Client: The target is UPF0237 protein ENW53_05135: MSAKELAVITVMGRDRPGLVAGISRVLAENEVNIEDISQTILQDMFSMILMVDISSCKVSFEDLDEALQQEGRRLGVKILMQHKKIFDFMHRI

The starting nanobody, numbered sequentially along its chain, is: QVQLVESGGGLVQAGGSLRLSCAASGFTSPILVMYWYRQAPGKEREWVAAIDWDSGTTEYADSVKGRFTISRDNAKNTVYLQMNSLKPEDTAVYYCYVLARRSYWGQGTQVTVSA

Computed backbone of the complex, before any changes:
Amino acid sequence: MSAKELAVITVMGRDRPGLVAGISRVLAENEVNIEDISQTILQDMFSMILMVDISSCKVSFEDLDEALQQEGRRLGVKILMQHKKIFDFMHRI
Amino acid sequence: QVQLVESGGGLVQAGGSLRLSCAASGFTSPILVMYWYRQAPGKEREWVAAIDWDSGTTEYADSVKGRFTISRDNAKNTVYLQMNSLKPEDTAVYYCYVLARRSYWGQGTQVTVSA
């Protein structure tokens, strides 16, 4: 029995065509499943939060993070990824 | 209930053409992007093409540019992949992948290109 290993991805920057397609392509190529997605556009600014399952990810967390940062540079947006267990750890503090 | 049905695969000689279809149904959230991926035996799954559902903007992997065309029929929630000038290295199981509120994978359709 395998458990999901969750991460949160935050995307922010100027809205443009292909943002969702580019980011989801990187995730799919690394066998990262998107569990939930929420996006908001305020004027020309794009904001998106993704909950992803990295339990089957083909690469390390760090390599996935670098791949997302590289795609963010291509698309002109900032992408941050945080392991969800960091929130569980901070709860204990 | 979400269903993705791929069809149109088969056996074709090099230089030939095939058209794949993926019909999507049962979605309660808007479809954002539809993709084609493929996986050859013993190899990792690779991206082939994408289409943004609302804008119709397309992107292609370098290995298929100029030979493959992705298109959509929004009324039928169906994505197509027109594959021309097929080569033996295009032999793979082709998967439909749909991003809505979450990601969904189809079961795949076999494409075999003989020399």

Consultant: Every structure and binding effect discussed here is a computed prediction, not a measurement.

Client: How would you characterise the impact of p.Leu32Met on the bound state?

Consultant: Its predicted stability is about the same. In the binder's CDR1, Leu32 only grazes target Val20, Ile37 and Gln39, whereas the longer, flexible methionine rests against all three. The closer fit brings no clear benefit, so the starting design stays.

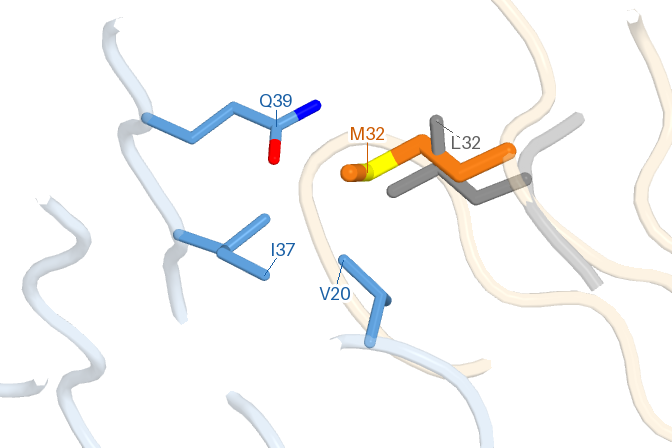
The p.Leu32Met substitution by target Val20, Ile37 and Gln39, with the old side chain gray, the new one orange and target residues blue. Each close-up shows one of several predicted models, with close polar atoms joined by dashes; the discussion ignores those that don't recur across predictions.

Client: What's the binding outcome of p.Val33Glu/p.Ser103Glu?

Consultant: A predicted reduction. Binder Val33, in CDR1, sits against target Val20 and Ala21, while Ser103, in CDR3, hydrogen-bonds to the backbone of target Ile34 through both its backbone and its hydroxyl. The variant has no reliable pose, but charge on a nonpolar patch and loss of the hydroxyl are both plausible costs.

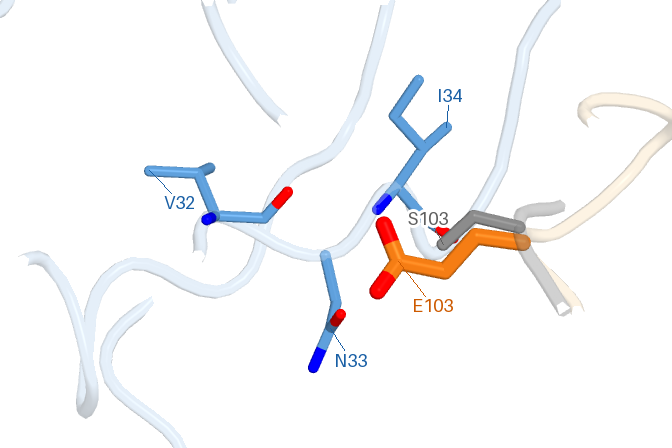
The p.Ser103Glu substitution, laid onto the earlier pose, near target Val32, Asn33 and Ile34.

Client: How does p.Leu99Tyr/p.Arg102His stack up against the best design so far?

Consultant: Behind it on predicted binding. In the binder's CDR3, Leu99 leans on target Ile34, and Arg102 forms a salt bridge with target Glu35. Tyrosine may be too bulky, and mostly neutral histidine is a poor salt-bridge partner, though no trustworthy pose emerges to check either idea.

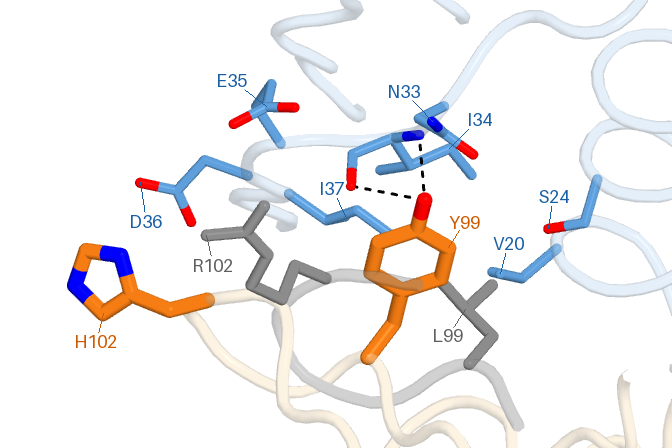
The p.Leu99Tyr/p.Arg102His substitutions, with target residues including Ile34, Glu35 and Asp36.

Client: How does p.Leu99Val alter the way the binder recognises the target?

Consultant: Predicted recognition improves greatly. Binder Val99 keeps leucine's contact with target Ile34 and adds target Ser24. Elsewhere, binder Tyr35 gains a hydrogen bond to the backbone of target Arg25, framework Tyr37 reaches target Glu29, and Ser103 settles against target Ile34. I infer that the shorter side chain lets the surfaces sit closer. This becomes the best design so far.

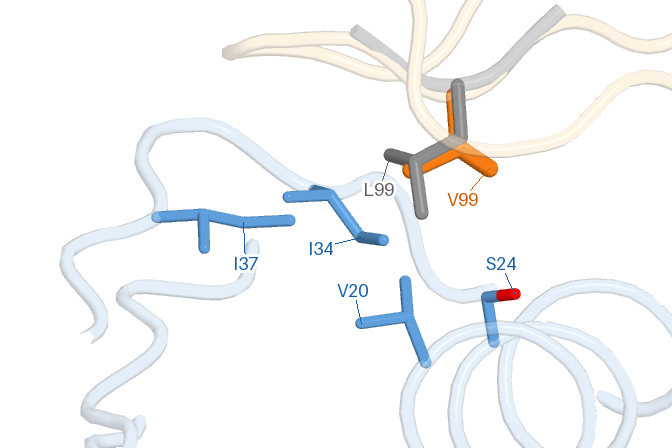
The p.Leu99Val substitution among target Val20, Ser24, Ile34 and Ile37.

Client: Would p.Asp52Asn/p.Val99Leu/p.Ser103Glu tighten or loosen the grip on the target?

Consultant: Loosen it considerably, by prediction, leaving no dependable pose. Binder Asp52, in CDR2, has no steady target contact to lose. The other substitutions undo the favourable valine and remove the serine hydroxyl that bonds to target Ile34, making them the likelier causes.

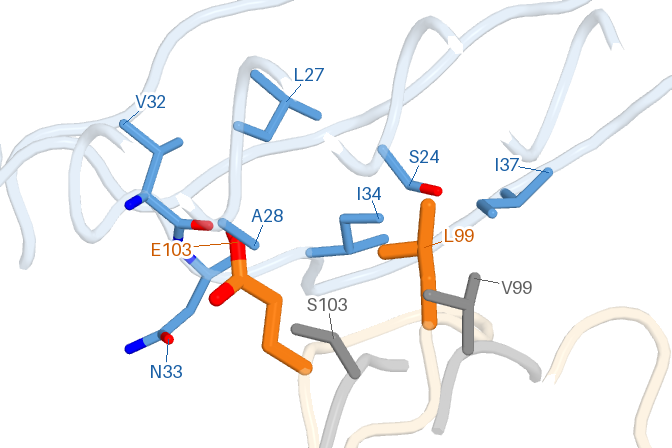
The p.Val99Leu/p.Ser103Glu substitutions, laid onto the earlier pose, near target Ser24, Asn33 and Ile34.

Client: Does p.Val33Phe/p.Thr57Asp/p.Ser103Pro bind more tightly than the best design so far?

Consultant: No; predicted binding is much weaker, and the pose is uncertain. Phenylalanine may crowd target Val20 and Ala21, where binder Val33 fits. Aspartate puts a charge where CDR2's Thr57 brushes target Pro17, and proline cannot donate hydrogen bonds to target Ile34 as serine can. Their effects cannot be separated here.

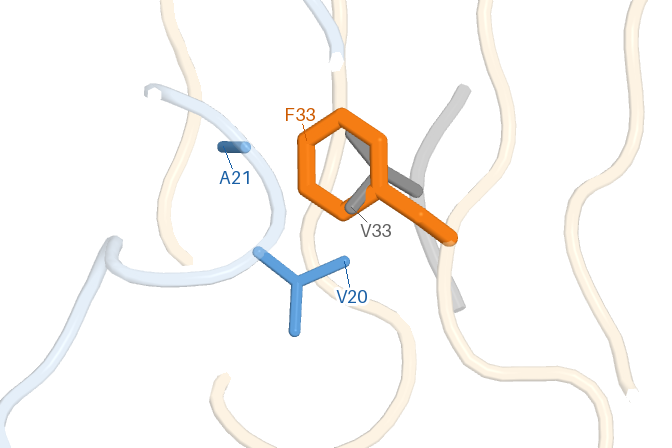
The p.Val33Phe substitution beside target Val20 and Ala21.

Client: What is the impact of p.Tyr35Ser/p.Thr57Val/p.Tyr97Gln on the bound state?

Consultant: The bound state is predicted to be stabilised. Binder Val57 presses against target Pro17, which threonine hardly reaches, and a nonpolar side chain suits that ring. Framework Arg45 also gains a hydrogen bond to the backbone of target Ala28.

Yet binder Ser35 gives up all of tyrosine's contacts with target Ala21, Ser24 and Arg25. In CDR3, Gln97 only skims target Ser24 and Ala28, whereas Tyr97 rests on Ala28. The contacts do not fully explain the gain, and no single substitution can be credited. All three carry forward.

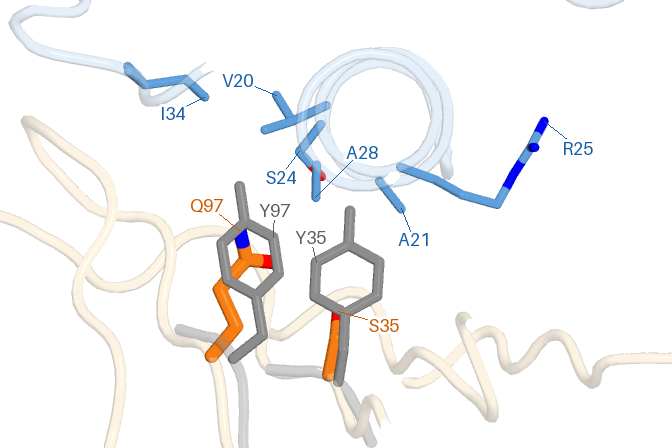
The p.Tyr35Ser/p.Tyr97Gln substitutions facing target Ala21, Ser24, Arg25 and Ala28.

Client: What's the binding outcome of p.Leu32Met/p.Gln97Tyr?

Consultant: A predicted improvement. The binder's restored Tyr97 lies against target Ser24 and Ala28, which glutamine scarcely touches, while Met32 meets target Val20 and Ile37 just as leucine does. Binder Val99 now reaches target Val20, although Arg45 loses its hydrogen bond. Since methionine alone made little difference earlier, the ring covering the helix is the likelier contributor, but it is not isolated. Both are kept in the best design so far.

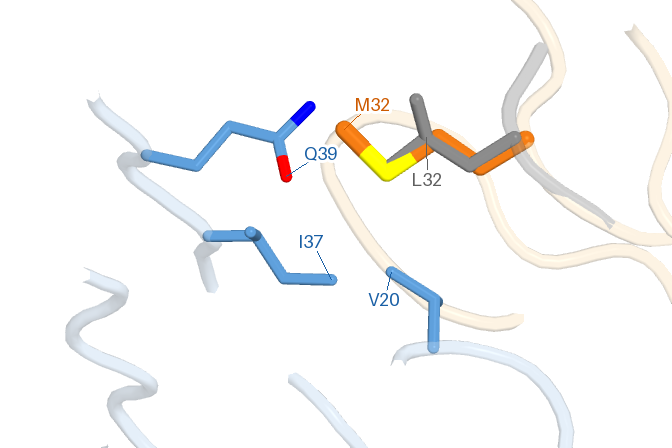
The p.Leu32Met substitution next to target Val20, Ile37 and Gln39.

Client: How does p.Ser103Leu stack up against the best design so far?

Consultant: Far behind it in predicted binding. Leucine touches target Asn33 and Ile34, but serine's backbone and side-chain hydrogen bonds to Ile34 both disappear. Binder Val99 also loses contact with target Ile34, and Arg102 with target Glu35. This suggests that the small, polar serine holds CDR3 against the target strand in a way that nonpolar bulk cannot.

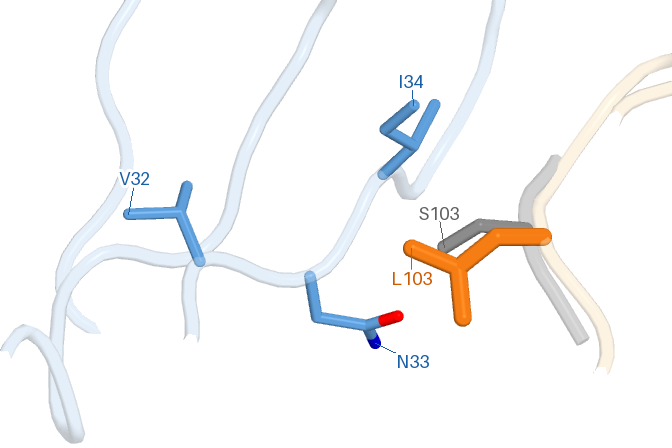
The p.Ser103Leu substitution alongside target Val32, Asn33 and Ile34.

Client: How does p.Asp52Ser/p.Ser55Gln/p.Tyr97Arg alter recognition of the target?

Consultant: Predicted recognition worsens sharply. In the binder's CDR2, Ser52 grazes target Gly18 as aspartate does, plus Ala21, and Gln55 makes firmer contact with target Pro17 than serine. Binder Arg97 keeps target Ala28 but loses Ser24, and Val99 slips off target Val20. A flexible, charged chain may cover this helix poorly, though the CDR2 changes could contribute too.

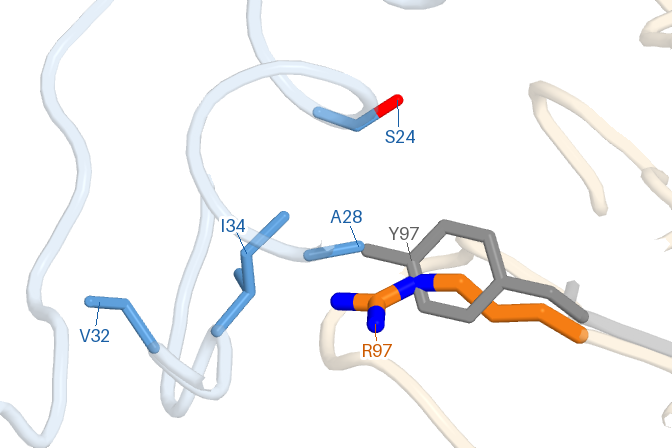
The p.Tyr97Arg substitution near target Ser24, Ala28, Val32 and Ile34.

Client: Would p.Ser103Pro tighten or loosen the grip?

Consultant: It is expected to loosen it greatly. Proline still touches target Ile34, but it has neither a backbone NH nor a hydroxyl, and the hydrogen bonds vanish. Binder Val99 loses target Val20 and Ile34, and Tyr97 loses target Ser24. As with leucine, breaking this anchor appears to unsettle neighbouring contacts.

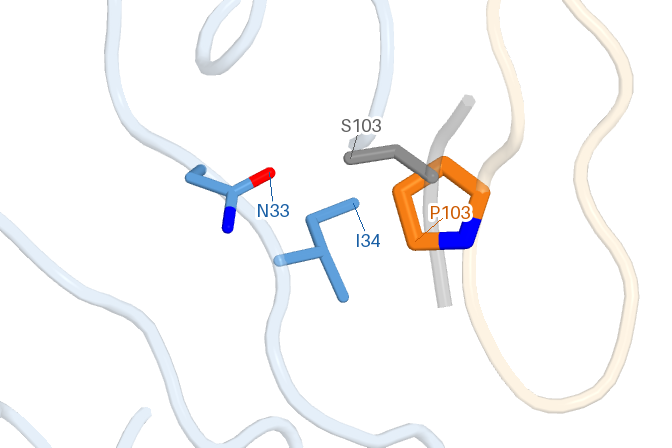
The p.Ser103Pro substitution beside target Asn33 and Ile34.

Client: Does p.Arg101Val/p.Ser103Ile bind more tightly than the best design so far?

Consultant: No; modelled binding is far weaker. In the binder's CDR3, Val101 retains arginine's backbone hydrogen bond with target Ile37 but forfeits its packing and salt bridge with target Asp36. Binder Ile103 contacts target Asn33 and Ile34 without serine's hydrogen bonds, and framework Trp105 leaves target Ala28. Replacing Ser103 can be costly by itself, so the salt bridge's worth remains unclear.

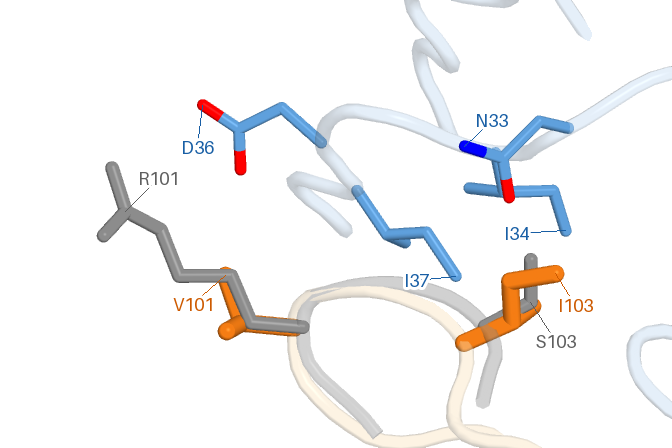
The p.Arg101Val/p.Ser103Ile substitutions along target Asn33, Ile34, Asp36 and Ile37.

Client: How would you characterise the impact of p.Tyr97Met/p.Arg102Ile on the bound state?

Consultant: It is strongly destabilised in the prediction. Binder Met97 barely reaches target Ser24 and Ala28, and Val99 loses target Val20. Binder Ile102 keeps arginine's contact with target Glu35 and adds Ile34, but offers no positive charge to this acidic stretch. Arg102 has no steady salt bridge in the best design so far, so any charge benefit would be more diffuse. Either substitution could be responsible.

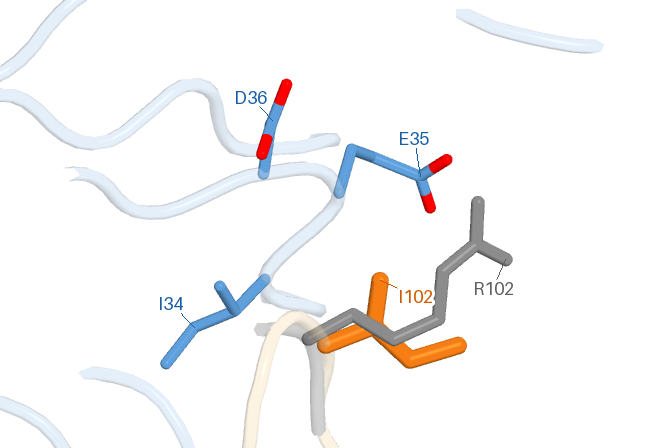
The p.Arg102Ile substitution by target Ile34, Glu35 and Asp36.

Client: What's the binding outcome of p.Tyr97Trp/p.Val99Asp?

Consultant: A large predicted reduction, with no credible pose. Binder Val99 nestles against target Val20 and Ile34, where aspartate would probably bury a charge without a partner. Tryptophan also brings a larger ring to tyrosine's place on target Ser24 and Ala28, and may add to the cost.

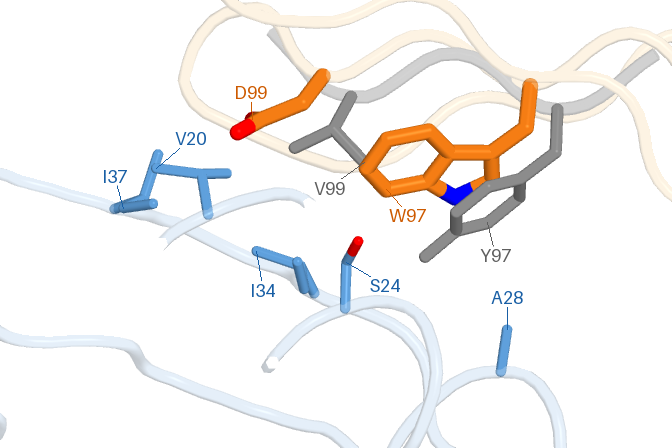
The p.Tyr97Trp/p.Val99Asp substitutions near target Val20, Ser24, Ala28 and Ile34.

Client: How does p.Tyr97Pro/p.Arg102Ala stack up against the best design so far?

Consultant: Well behind it on computed binding. Binder Pro97 makes no lasting target contact and may distort the strand entering CDR3. Ala102 still touches target Glu35, without arginine's charge. Binder Val99 loses target Val20 and Trp105 loses target Ala28, suggesting a wider loosening from the helix, though neither substitution is isolated.

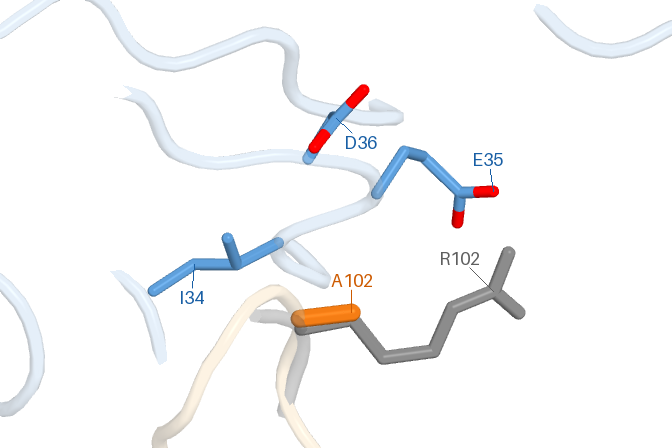
The p.Arg102Ala substitution opposite target Ile34, Glu35 and Asp36.

Client: How does p.Val33Ile/p.Tyr97Trp alter the way the binder recognises the target?

Consultant: Recognition is predicted to worsen markedly. Binder Trp97 preserves tyrosine's contacts with target Ser24 and Ala28, but Ile33 holds only target Ala21, losing Val20. Binder Val57 leaves target Pro17, Val99 leaves target Val20, and Glu59 loses its salt bridge with target Arg74. Extra bulk at either position may be propping the surfaces apart.

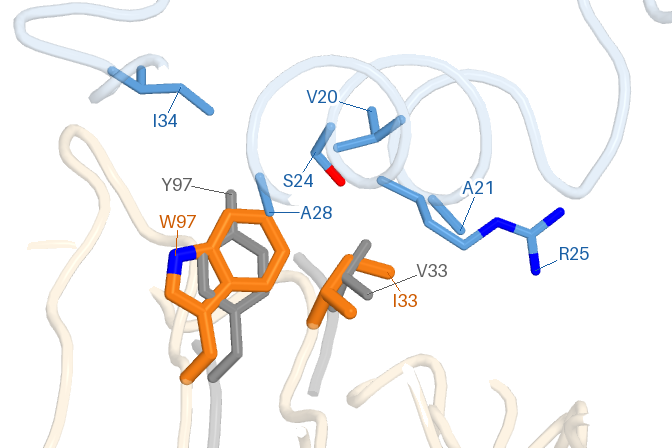
The p.Val33Ile/p.Tyr97Trp substitutions facing target Val20, Ala21, Ser24 and Ala28.

Client: Which design is best overall?

Consultant: The one carrying p.Leu32Met/p.Tyr35Ser/p.Thr57Val/p.Leu99Val, with its original Tyr97 restored. It has a confidently modelled interface and is predicted to bind far better than the start.

Its sequence is: QVQLVESGGGLVQAGGSLRLSCAASGFTSPIMVMSWYRQAPGKEREWVAAIDWDSGVTEYADSVKGRFTISRDNAKNTVYLQMNSLKPEDTAVYYCYVVARRSYWGQGTQVTVSA

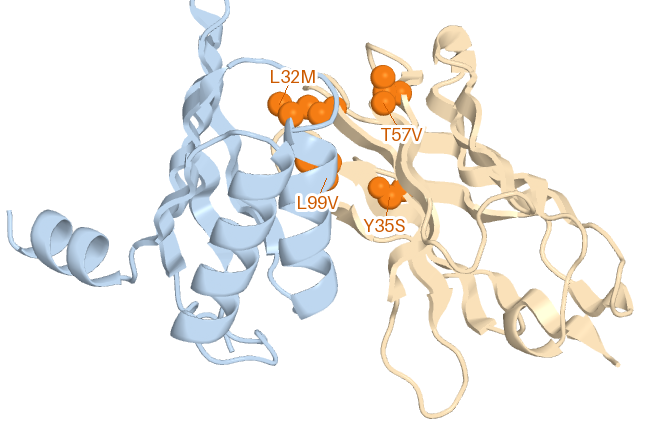
The whole final complex, with the target pale blue, the binder pale orange and side chains that differ from the start as orange spheres.

Client: What does this target want from a binder?

Consultant: The predictions favour compact nonpolar side chains around target Val20, Ala21 and Ile34, with valine at binder 99, the clearest single gain, and at 33. Binder 32 accepts leucine or methionine. Tyr97 suits target Ser24 and Ala28, with framework Tyr37 and Trp105 also on Ala28. Val57 against target Pro17 and a small Ser35 are favoured, though only in combination.

Along the target strand, they favour Ser103 hydrogen-bonded to Ile34 and, less certainly, Arg101 and Arg102 facing Asp36 and Glu35. Binder Glu44 and Glu59 pair with target Lys58 and Arg74, but their value is untested.

Above all, the predictions argue against trading Ser103's hydrogen bonds for nonpolar contact. With evidence mostly from combined substitutions, they also disfavour extra bulk or negative charge at binder 33 and 99, and replacing Tyr97.